# An antibody Fv against a bacterial acylphosphatase-like domain

The target was a bacterial acylphosphatase-like domain-containing protein, of which this sequence may represent a single domain.

Target sequence: MHKCLIITFSVLSQDDFLRGFIQKNAAKFGLEGTAQFIEDGLVKIHACGAKDEVDNFLDLLHKSAAEKGLEDIEIEPFMKDRDFRGIFRVIGEE

Starting Fv: VH: EVQLQQSGPELEKPGASVKISCKASGYTFTVNIFNWVKQSNGKSLEWIGNIRRLTDEISYNQKFKGRATLTVDKSSSTAYMQLKSLTSEDSAVYYCARLEISKVAFAYWGQGTTLTVSS VL: DIQMTQSPASLSASVGETVTITCRASKNVDIYLAWYQQKQGKSPQLLVYNADDLAEGVPSRFSGSGSGTQFSLKINSLQPEDFGSYYCQHSLEVPLTFGGGTKLEIK

Predicted starting complex, target first:
């Protein structure tokens, strides 16, 4: 079945490696949505996909937390109210 | 494995205040939203509110807004719920609860804190 | 607020029977519904999340189903340890709300 989550976490350093990691793995799991890199080290991800694939992406983030310097992962569901067109995009603060 | 340890039973008089603690331990600290739940008469469950460690954002059930205060001490991973202007209707068991990542459900519950308010 | 209407409020059944508890949401909560079991004097324990996913360690005789506004918890071949109270809860938006509970008594 289908699942949509907002995933928010903080990072010690926002770099291109983390952006690529998120893009690659979200695409690998067939997710659609966005990842927003926000000021003060916050990253907010809107991810929709098959329930198991969203869970796989979250498990990857959790397992990578210490290595990637991710802190305080938070999740909440949302009702899909827009079409992501089957695409997952990384959006920078700039 | 996450464990939630709550402070012990409380006995108070009407009009007093109480502060209940919930200490988290374990390796899944990456999900840091503390939720509080009231259980009345051993049956009715009511969500009081939550506090997000990441953003310090607090959401209250409107029924408890103005009487409940949620705080968190990030250094000790301890959440607190303060309830003021107590009445006998506040006599209940109070739980803290947290999500497990990917479940969007309360996978972890404290053991409960019994509050008795009597004159 | 989303109201969760749970039925029945109580039921008695024999070991080996199959029972079904239902939960209705006043608004579409998609799949974001959980079921909890609570034994007398204990904290609630998660049984089902995302409407139909079993929590770790939960016996396969439990199953959740539904989406949107209509949900069910089914317990096949009841065992003595299944005695207790059951609650549904939506997690779509604040305030999170619970059903009124179902007390399951085993004869």
């Amino acid at each position: 079945m289908h699942k949509c989550l907002i995933i928010t976490f903080s990072v010690l350093s926002q770099d291109d490696f983390l952006r690529g990691f998120i893009q690659k793995n979200a695409a690998k799991f067939g997710l659609e949505g966005t990842a927003q890199f926000i000021e003060d080290g916050l990253v907010k991800i809107h991810a929709c996909g098959a329930k198991d694939e969203v869970d796989n992406f979250l498990d990857l983030l959790h397992k990578s937390a210490a290595e990637k310097g991710l802190e305080d992962i938070e999740i909440e569901p949302f009702m899909k109210d827009r079409d992501f067109r089957g695409i997952f995009r990384v959006i920078g603060e700039e | 494995e996450v464990q939630l340890q709550q402070s012990g039973p409380e006995l108070e008089k009407p009009g007093a205040s109480v502060k209940i603690s919930c200490k988290a331990s374990g390796y899944t600290f990456t999900v840091n939203i503390f939720n509080w739940v009231k259980q009345s008469n051993g049956k009715s469950l009511e969500w009081i509110g939550n506090i997000r460690r990441l953003t310090d954002e607090i959401s209250y059930n409107q029924k408890f807004k103005g009487r409940a205060t949620l705080t968190v001490d990030k250094s000790s991973s301890t959440a607190y719920m303060q309830l003021k202007s107590l009445t006998s209707e506040d006599s209940a068991v109070y739980y803290c609860a947290r999500l497990e990542i990917s479940k969007v459900a309360f996978a972890y519950w404290g053991q409960g804190t019994t509050l008795t308010v009597s004159s | 607020d989303i109201q969760m209407t749970q039925s029945p409020a109580s039921l008695s059944a024999s070991v080996g029977e199959t029972v079904t508890i239902t939960c209705r949401a006043s608004k579409n909560v998609d799949i974001y519904l959980a079921w909890y079991q609570q034994k007398q004097g204990k904290s609630p324990q998660l049984l089902v999340y995302n409407a139909d996913d079993l929590a770790e360690g939960v016996p396969s005789r439990f199953s959740g189903s539904g989406s949107g506004t209509q949900f069910s918890l089914k317990i096949n071949s009841l065992q003595p340890e299944d005695f207790g109270s059951y609650y549904c809860q939506h997690s779509l938006e604040v305030p999170l709300t619970f059903g009124g509970g179902t007390k399951l008594e085993i004869k």

The site spanned a helix running through K51, D55, L58, D59 and H62, the N-terminal strand around K3, and a loop-and-strand stretch from D72 to M79. Numbering is sequential along each chain rather than by an antibody scheme. Binder residues are labelled heavy or light, and unlabelled residues belong to the target.

All structures and binding effects here were computed, and nothing was measured. In each round, a script mutated the best design so far, the parent, and the variant was compared with it.

## CDR-H3 and CDR-L1 across the helix and strands

Round 1 combined heavy I101K + light Y32F + light V94N, and predicted affinity increased. Light Y32 had hydrogen-bonded to the C4 backbone and rested on P77. Phenylalanine gave up that bond but lay against K3, L5 and P77, a largely nonpolar setting suited to a plain ring. Heavy K101 kept only H62 of the isoleucine's partners, L58, H62 and I73, while light 94 made no steady contact either way. Nearby, heavy L99 reached I75 and heavy S102 hydrogen-bonded to D55. The credit could not be divided, and all three mutations entered the new parent.

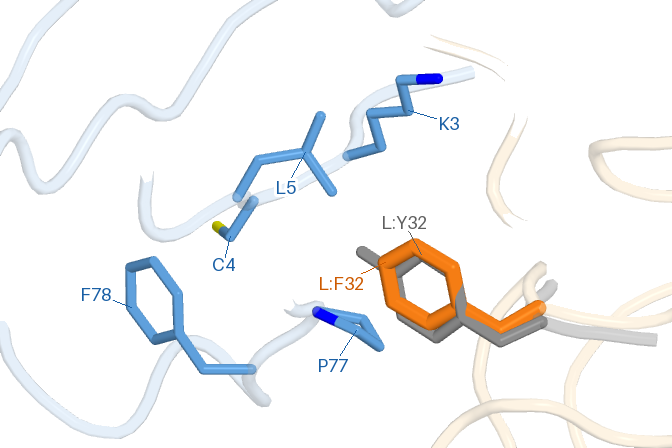
Light Y32F beside K3, C4, L5, P77 and F78, with the old side chain gray, the new one orange and target residues blue, as in all the close-ups. These views use one predicted model apiece and draw its polar contacts as dashes; only those that persist from model to model count as bonds in the text.

In round 2, heavy K101M + light L92N decreased predicted affinity sharply. The parent had heavy K101 against H62 and light L92 against M79, but the variant could not be placed reliably. Removing a positive charge near an acidic helix, or putting an amide against methionine, could each have been responsible.

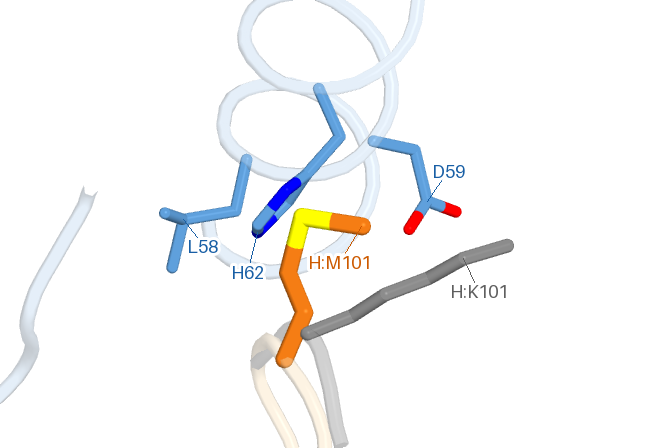
Heavy K101M near L58, D59 and H62, with the variant laid onto the parent's pose.

Round 3 tried heavy K101Y + light D30E, and predicted affinity decreased. The tyrosine retained H62 and both touched and hydrogen-bonded to D59, while light E30 still met M79. However, heavy L99 left I75, heavy S102 lost its bond to D55, and heavy R52 stopped packing against E74. The larger ring may have gained local contacts at its neighbours' expense.

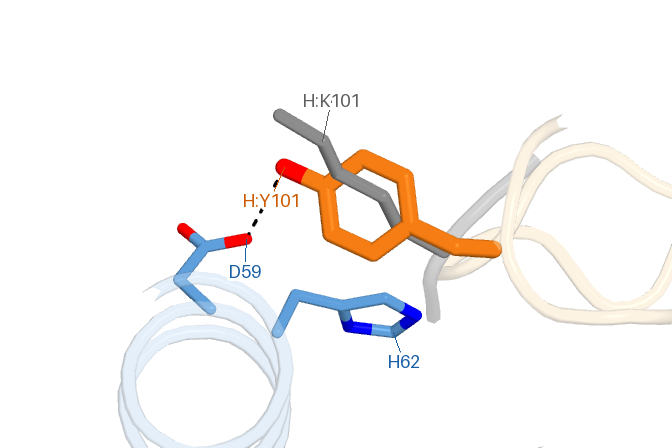
Heavy K101Y beside D59 and H62.

Heavy N32M + light F32L, in round 4, brought a large decrease in predicted affinity. Heavy N32 had only grazed D72, I73 and E74, whereas light F32 had covered K3, L5 and P77. No dependable model of the complex emerged. Leucine may have been too small to replace the ring, though methionine beside two carboxylates was also suspect.

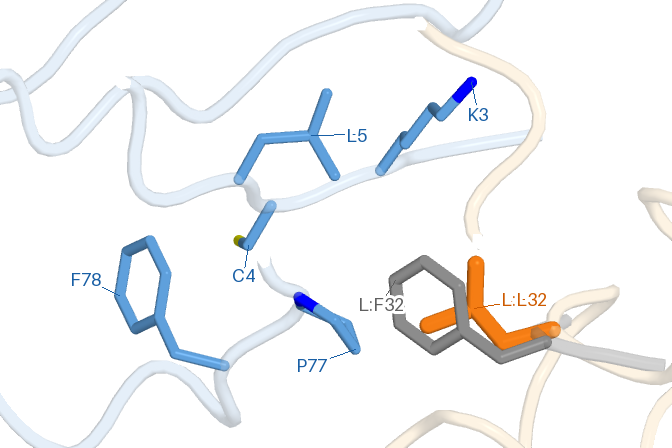
Light F32L beside K3, C4, L5, P77 and F78.

## CDR-H2 and the surroundings of P77

With heavy R53K + heavy L54H in round 5, predicted affinity was essentially unchanged. Heavy 53 lost its salt bridge to D72. Heavy L54 had touched T8, F9, L42, D72 and E74, with a backbone hydrogen bond to E74, yet histidine kept only D72. Heavy S102 also lost its bond to D55. So much lost at so little cost suggested that this tip of CDR-H2 contributed little. The parent was retained.

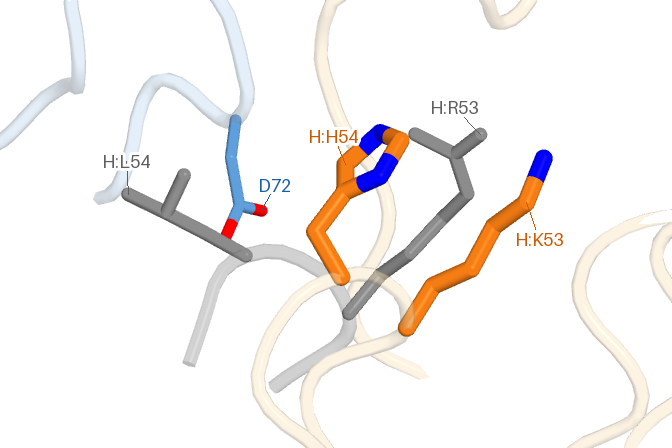
Heavy L54H and heavy R53K near D72, with the old binder laid onto the new pose.

Predicted affinity decreased steeply in round 6, with light D30H + light S91D. Light D30 had rested on M79 and light S91 had just brushed P77, and the variant had no trustworthy pose. A carboxylate confined beside proline would be costly to strip of water, which offered one explanation, although the histidine was not tested separately.

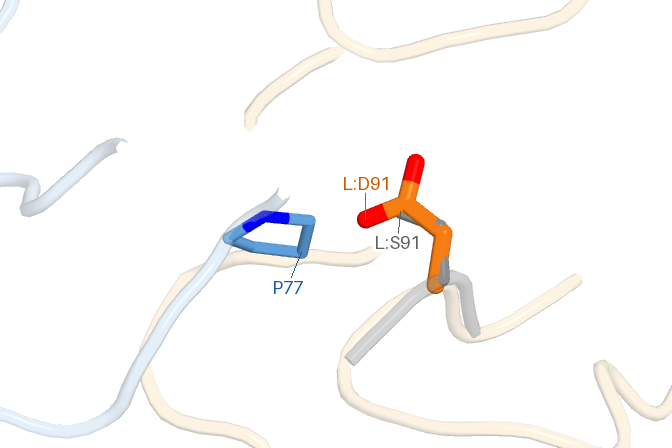
Light S91D near P77, with the variant laid onto the parent's pose.

Round 7 introduced heavy V104N + light Y49R and decreased predicted affinity. The asparagine touched I75 as well as the valine's partner P77, but brought a polar group to two nonpolar side chains. Light 49, in the framework, had no steady contact before or after. CDR-H3 rearranged its contacts: heavy K101, S102 and K103 found new ones along the helix, while heavy S102 lost its bonds to K3 and D55 and heavy L99 lost I75. The exchange appeared unfavourable.

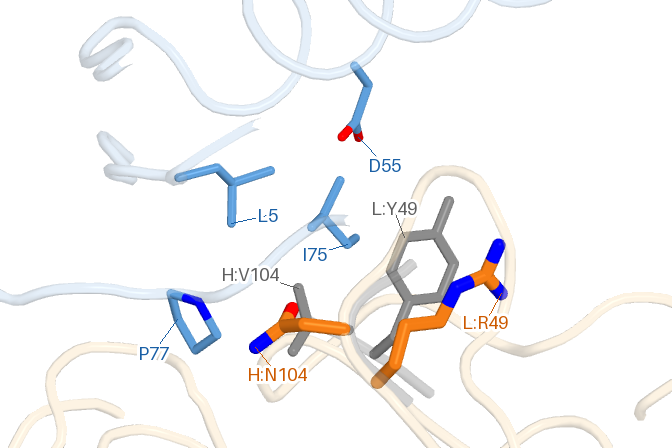
Heavy V104N and light Y49R with L5, D55, I75 and P77.

## CDR-H3 and CDR-L3 between D55 and M79

For round 8, heavy S102Y + light L92F, predicted affinity increased. Heavy Y102 preserved the backbone hydrogen bond to K3 and extended the serine's coverage of D55 and L58 to D59, plausibly because a broad ring lies well along a helix. The serine's bond to D55 disappeared, but light N50 now supplied one, heavy K101 formed a salt bridge with D59, and heavy V104 reached I75. Light F92 stayed on M79, while light D30 left M79 and light D53 stopped packing on K51. Both aromatics were carried forward.

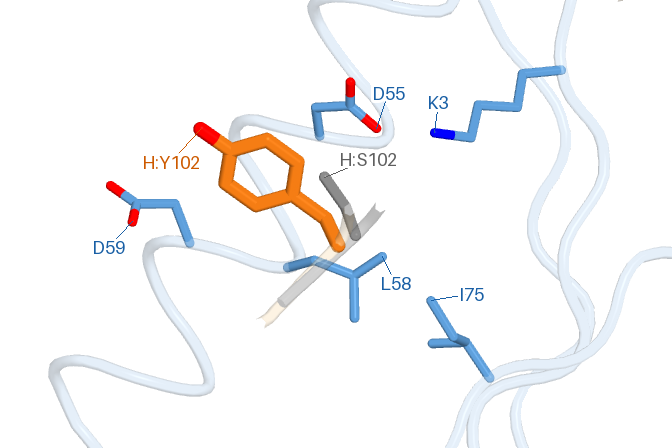
Heavy S102Y beside K3, D55, L58, D59 and I75.

Round 9, heavy L54M + heavy L99I, increased predicted affinity. Methionine touched only D72, giving up the leucine's contacts with T8, F9 and E74, including the backbone bond. Heavy I99 sat against I75 as leucine had, and heavy V104 lost that contact. These contacts did not explain the gain, though the branched isoleucine might have steadied the base of CDR-H3. This variant became the parent, and in its model light F92 spanned P77, F78 and M79.

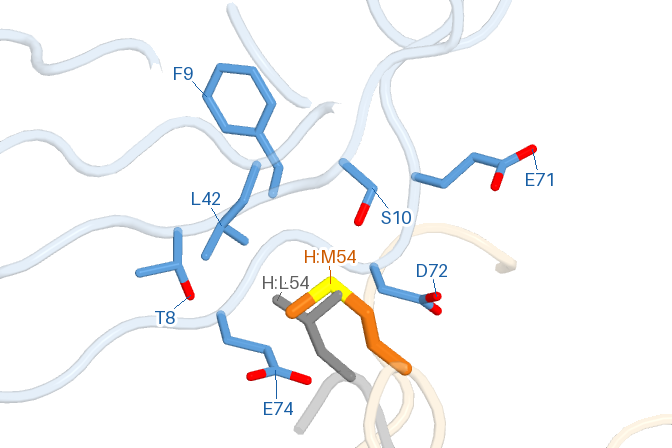
Heavy L54M with T8, F9, S10, L42, E71, D72 and E74.

Heavy M54F + heavy Y102S + light F92L decreased predicted affinity in round 10. Heavy F54 met D72 just as methionine had. Heavy S102 regained its bond to D55 but no longer covered D59, and light L92 held only M79, losing P77 and F78. The result mirrored round 8 and suggested that the two rings together were worth more than the recovered hydrogen bond.

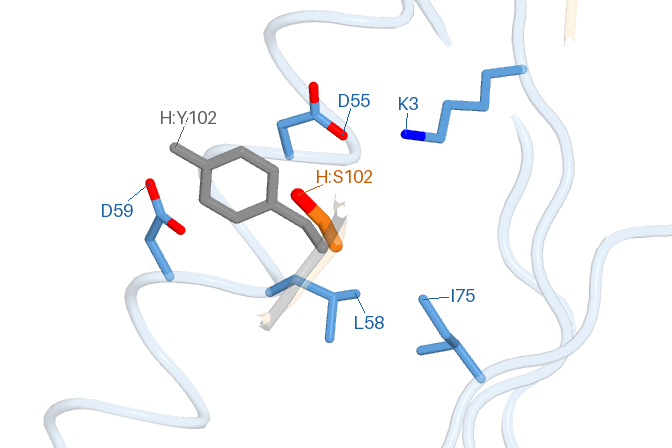
Heavy Y102S beside K3, D55, L58, D59 and I75.

In round 11, predicted affinity decreased with heavy K103H + light F92L. Heavy K103 had no steady partner, and histidine merely skimmed I75. Light L92 again lost P77 and F78. Heavy Y102 gained a bond to D59 and heavy V104 replaced heavy I99 on I75, but light N50 let go of K3. Since the tyrosine was still present, this pointed towards a contribution from light F92, without isolating it.

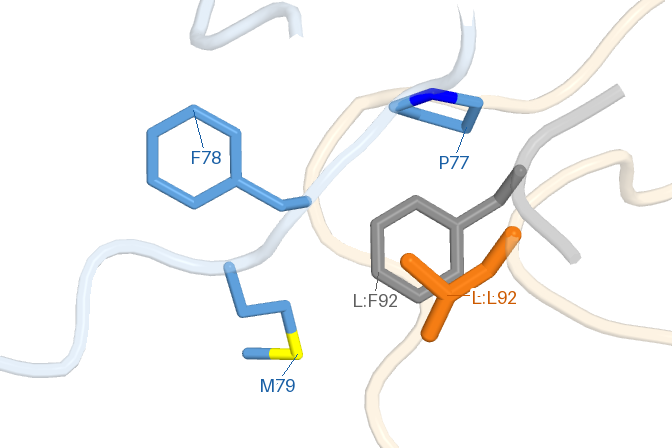
Light F92L beside P77, F78 and M79.

Round 12 paired heavy Y102M + light S91V, for a large decrease in predicted affinity. Methionine covered the same D55, L58 and D59 but lacked the backbone bond to K3, and light V91 was as marginal to P77 as serine had been. The salt bridge from heavy K101 to D59, the bond from light N50 to K3 and the packing of heavy T30 on I73 all vanished, although heavy V104 gained I75. A flexible side chain may have supported the loop less well than a ring, or valine may have crowded the binder internally.

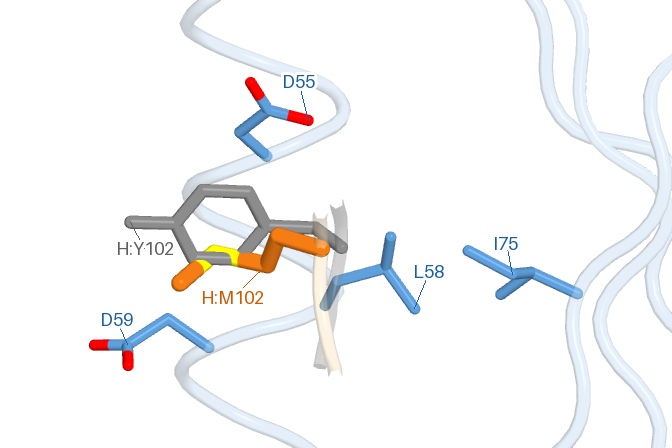
Heavy Y102M beside D55, L58, D59 and I75.

After heavy A105G + light F92L in round 13, predicted affinity decreased. Heavy 105 had no steady target contact as either residue, and leucine once more reached only M79. Heavy Y102 lost its backbone bond to K3 and light N50 lost K3 altogether, though light D53 regained packing on K51. Glycine could have loosened CDR-H3, compounding the smaller light-chain footprint.

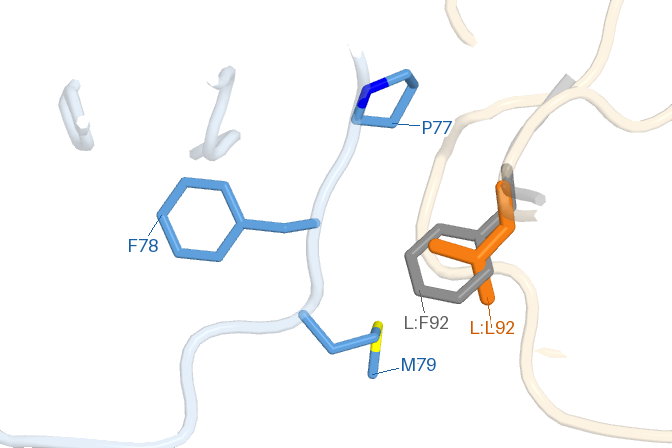
Light F92L with P77, F78 and M79.

Round 14 made heavy Y102L + light F92S, and predicted affinity decreased heavily. This removed both the ring on D55, L58 and D59 and the ring on P77, F78 and M79, and no convincing pose remained. Serine presumably failed to supply even the nonpolar contact that leucine had offered M79.

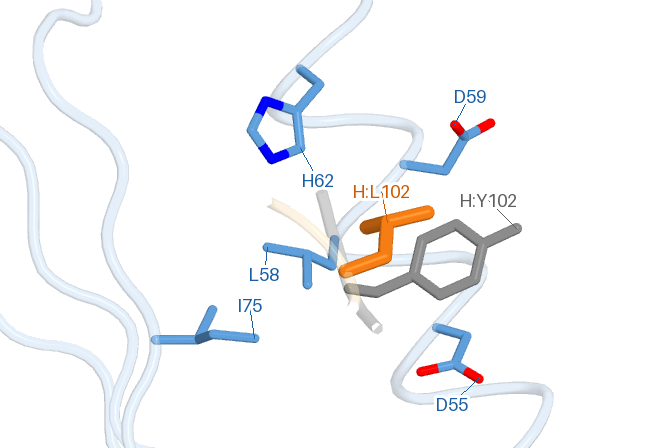
Heavy Y102L near D55, L58, D59, H62 and I75.

## CDR-H1 and CDR-H2 around D72 and E74

Heavy F29K + heavy R52F produced a large decrease in predicted affinity in round 15. Heavy F29 had rested on A65, whereas lysine only grazed D72. Heavy F52 still lay against E74 but could not form the arginine's salt bridge, and heavy N32 lost a hydrogen bond to D72. Each mutation mismatched its surroundings, one placing charge at a nonpolar contact and the other removing it beside an acid, so either could have dominated.

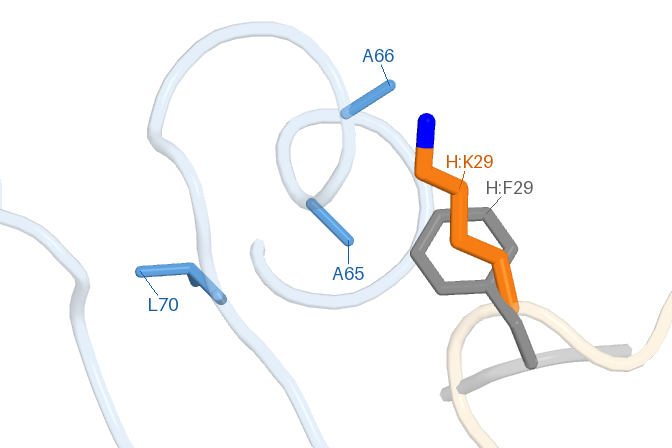
Heavy F29K near A65, A66 and L70.

Round 16 tested heavy D56G + heavy Y102S + light F92L, and predicted affinity decreased. Heavy 56 made no steady contact in either form. Heavy S102 kept D55 and L58 but lost D59 and the backbone bond to K3, and light L92 retreated to M79. The links from heavy N32 to D72 and heavy K101 to D59 also broke. As in round 10, the missing aromatics were the likeliest cause.

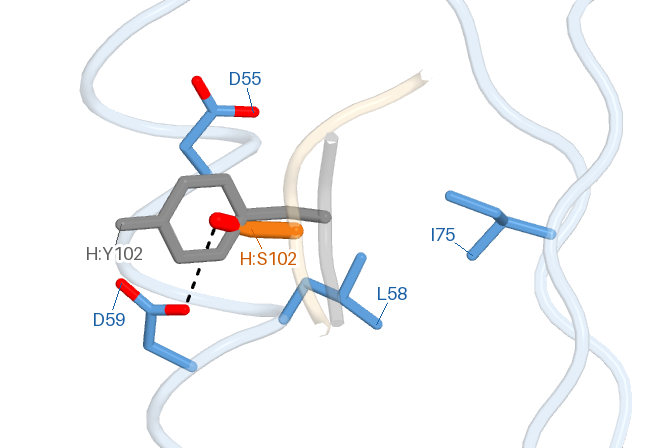
Heavy Y102S with D55, L58, D59 and I75.

Predicted affinity held about level in round 17, with heavy I33R + heavy K101N. Heavy R33 turned a packing contact with E74 into a salt bridge. Heavy N101 surrendered the salt bridge to D59 but hydrogen-bonded to H62 and touched both H62 and I75. Heavy T30 lost its hold on H62 and I73, while heavy F29, N32 and R52 picked up contacts with H62, E74 and the D72 backbone, respectively. Gains and losses seemed to cancel, and the parent stood.

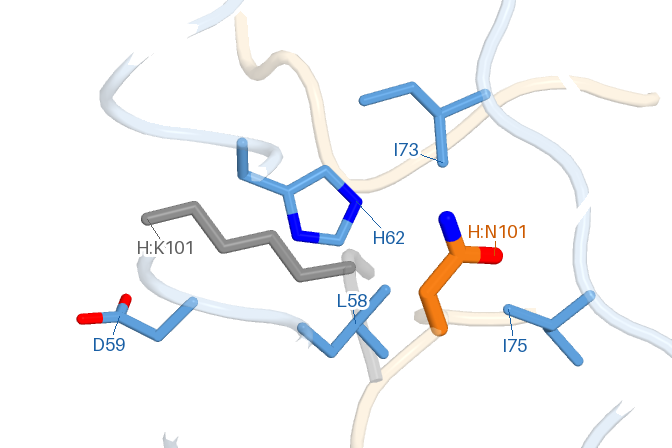
Heavy K101N beside L58, D59, H62, I73 and I75.

## The interface as a whole

The best design was the round 9 variant, carrying heavy L54M + L99I + I101K + S102Y and light Y32F + L92F + V94N. Its predicted affinity was far above that of the starting Fv, and its interface was modelled with confidence.

Final Fv: VH: EVQLQQSGPELEKPGASVKISCKASGYTFTVNIFNWVKQSNGKSLEWIGNIRRMTDEISYNQKFKGRATLTVDKSSSTAYMQLKSLTSEDSAVYYCARIEKYKVAFAYWGQGTTLTVSS VL: DIQMTQSPASLSASVGETVTITCRASKNVDIFLAWYQQKQGKSPQLLVYNADDLAEGVPSRFSGSGSGTQFSLKINSLQPEDFGSYYCQHSFENPLTFGGGTKLEIK

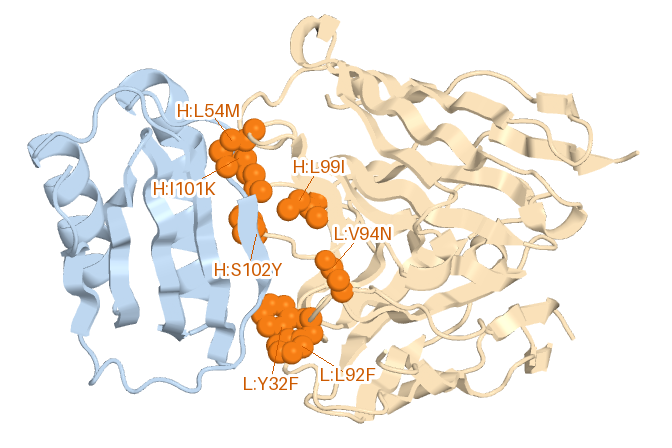
The final complex, with the target pale blue, the binder pale orange and side chains differing from the start as orange spheres.

The predictions favoured three aromatics: light F32 on K3, L5 and P77, light F92 on P77, F78 and M79, and heavy Y102 along D55, L58 and D59, with its backbone bonded to K3. Every variant that replaced one of them fared worse, although always alongside another mutation. Nonpolar side chains also appeared to suit heavy 29, 99 and 104, facing A65, I75 and P77.

Around these, the models favoured polar partners for the target's charges: heavy R52 for E74, heavy K101 for D59 and light N50 for K3 and D55, with light D52 and D53 paired to K51 throughout the run's starting and final models. Asparagine was tolerated at heavy 101 when accompanied by heavy R33, and the contacts of heavy 53 and 54 seemed largely dispensable.

The predictions argued against shrinking the aromatics, removing the positive charge at heavy 52, placing polar groups against the nonpolar surface from I75 to M79, or replacing the small serine at light 91.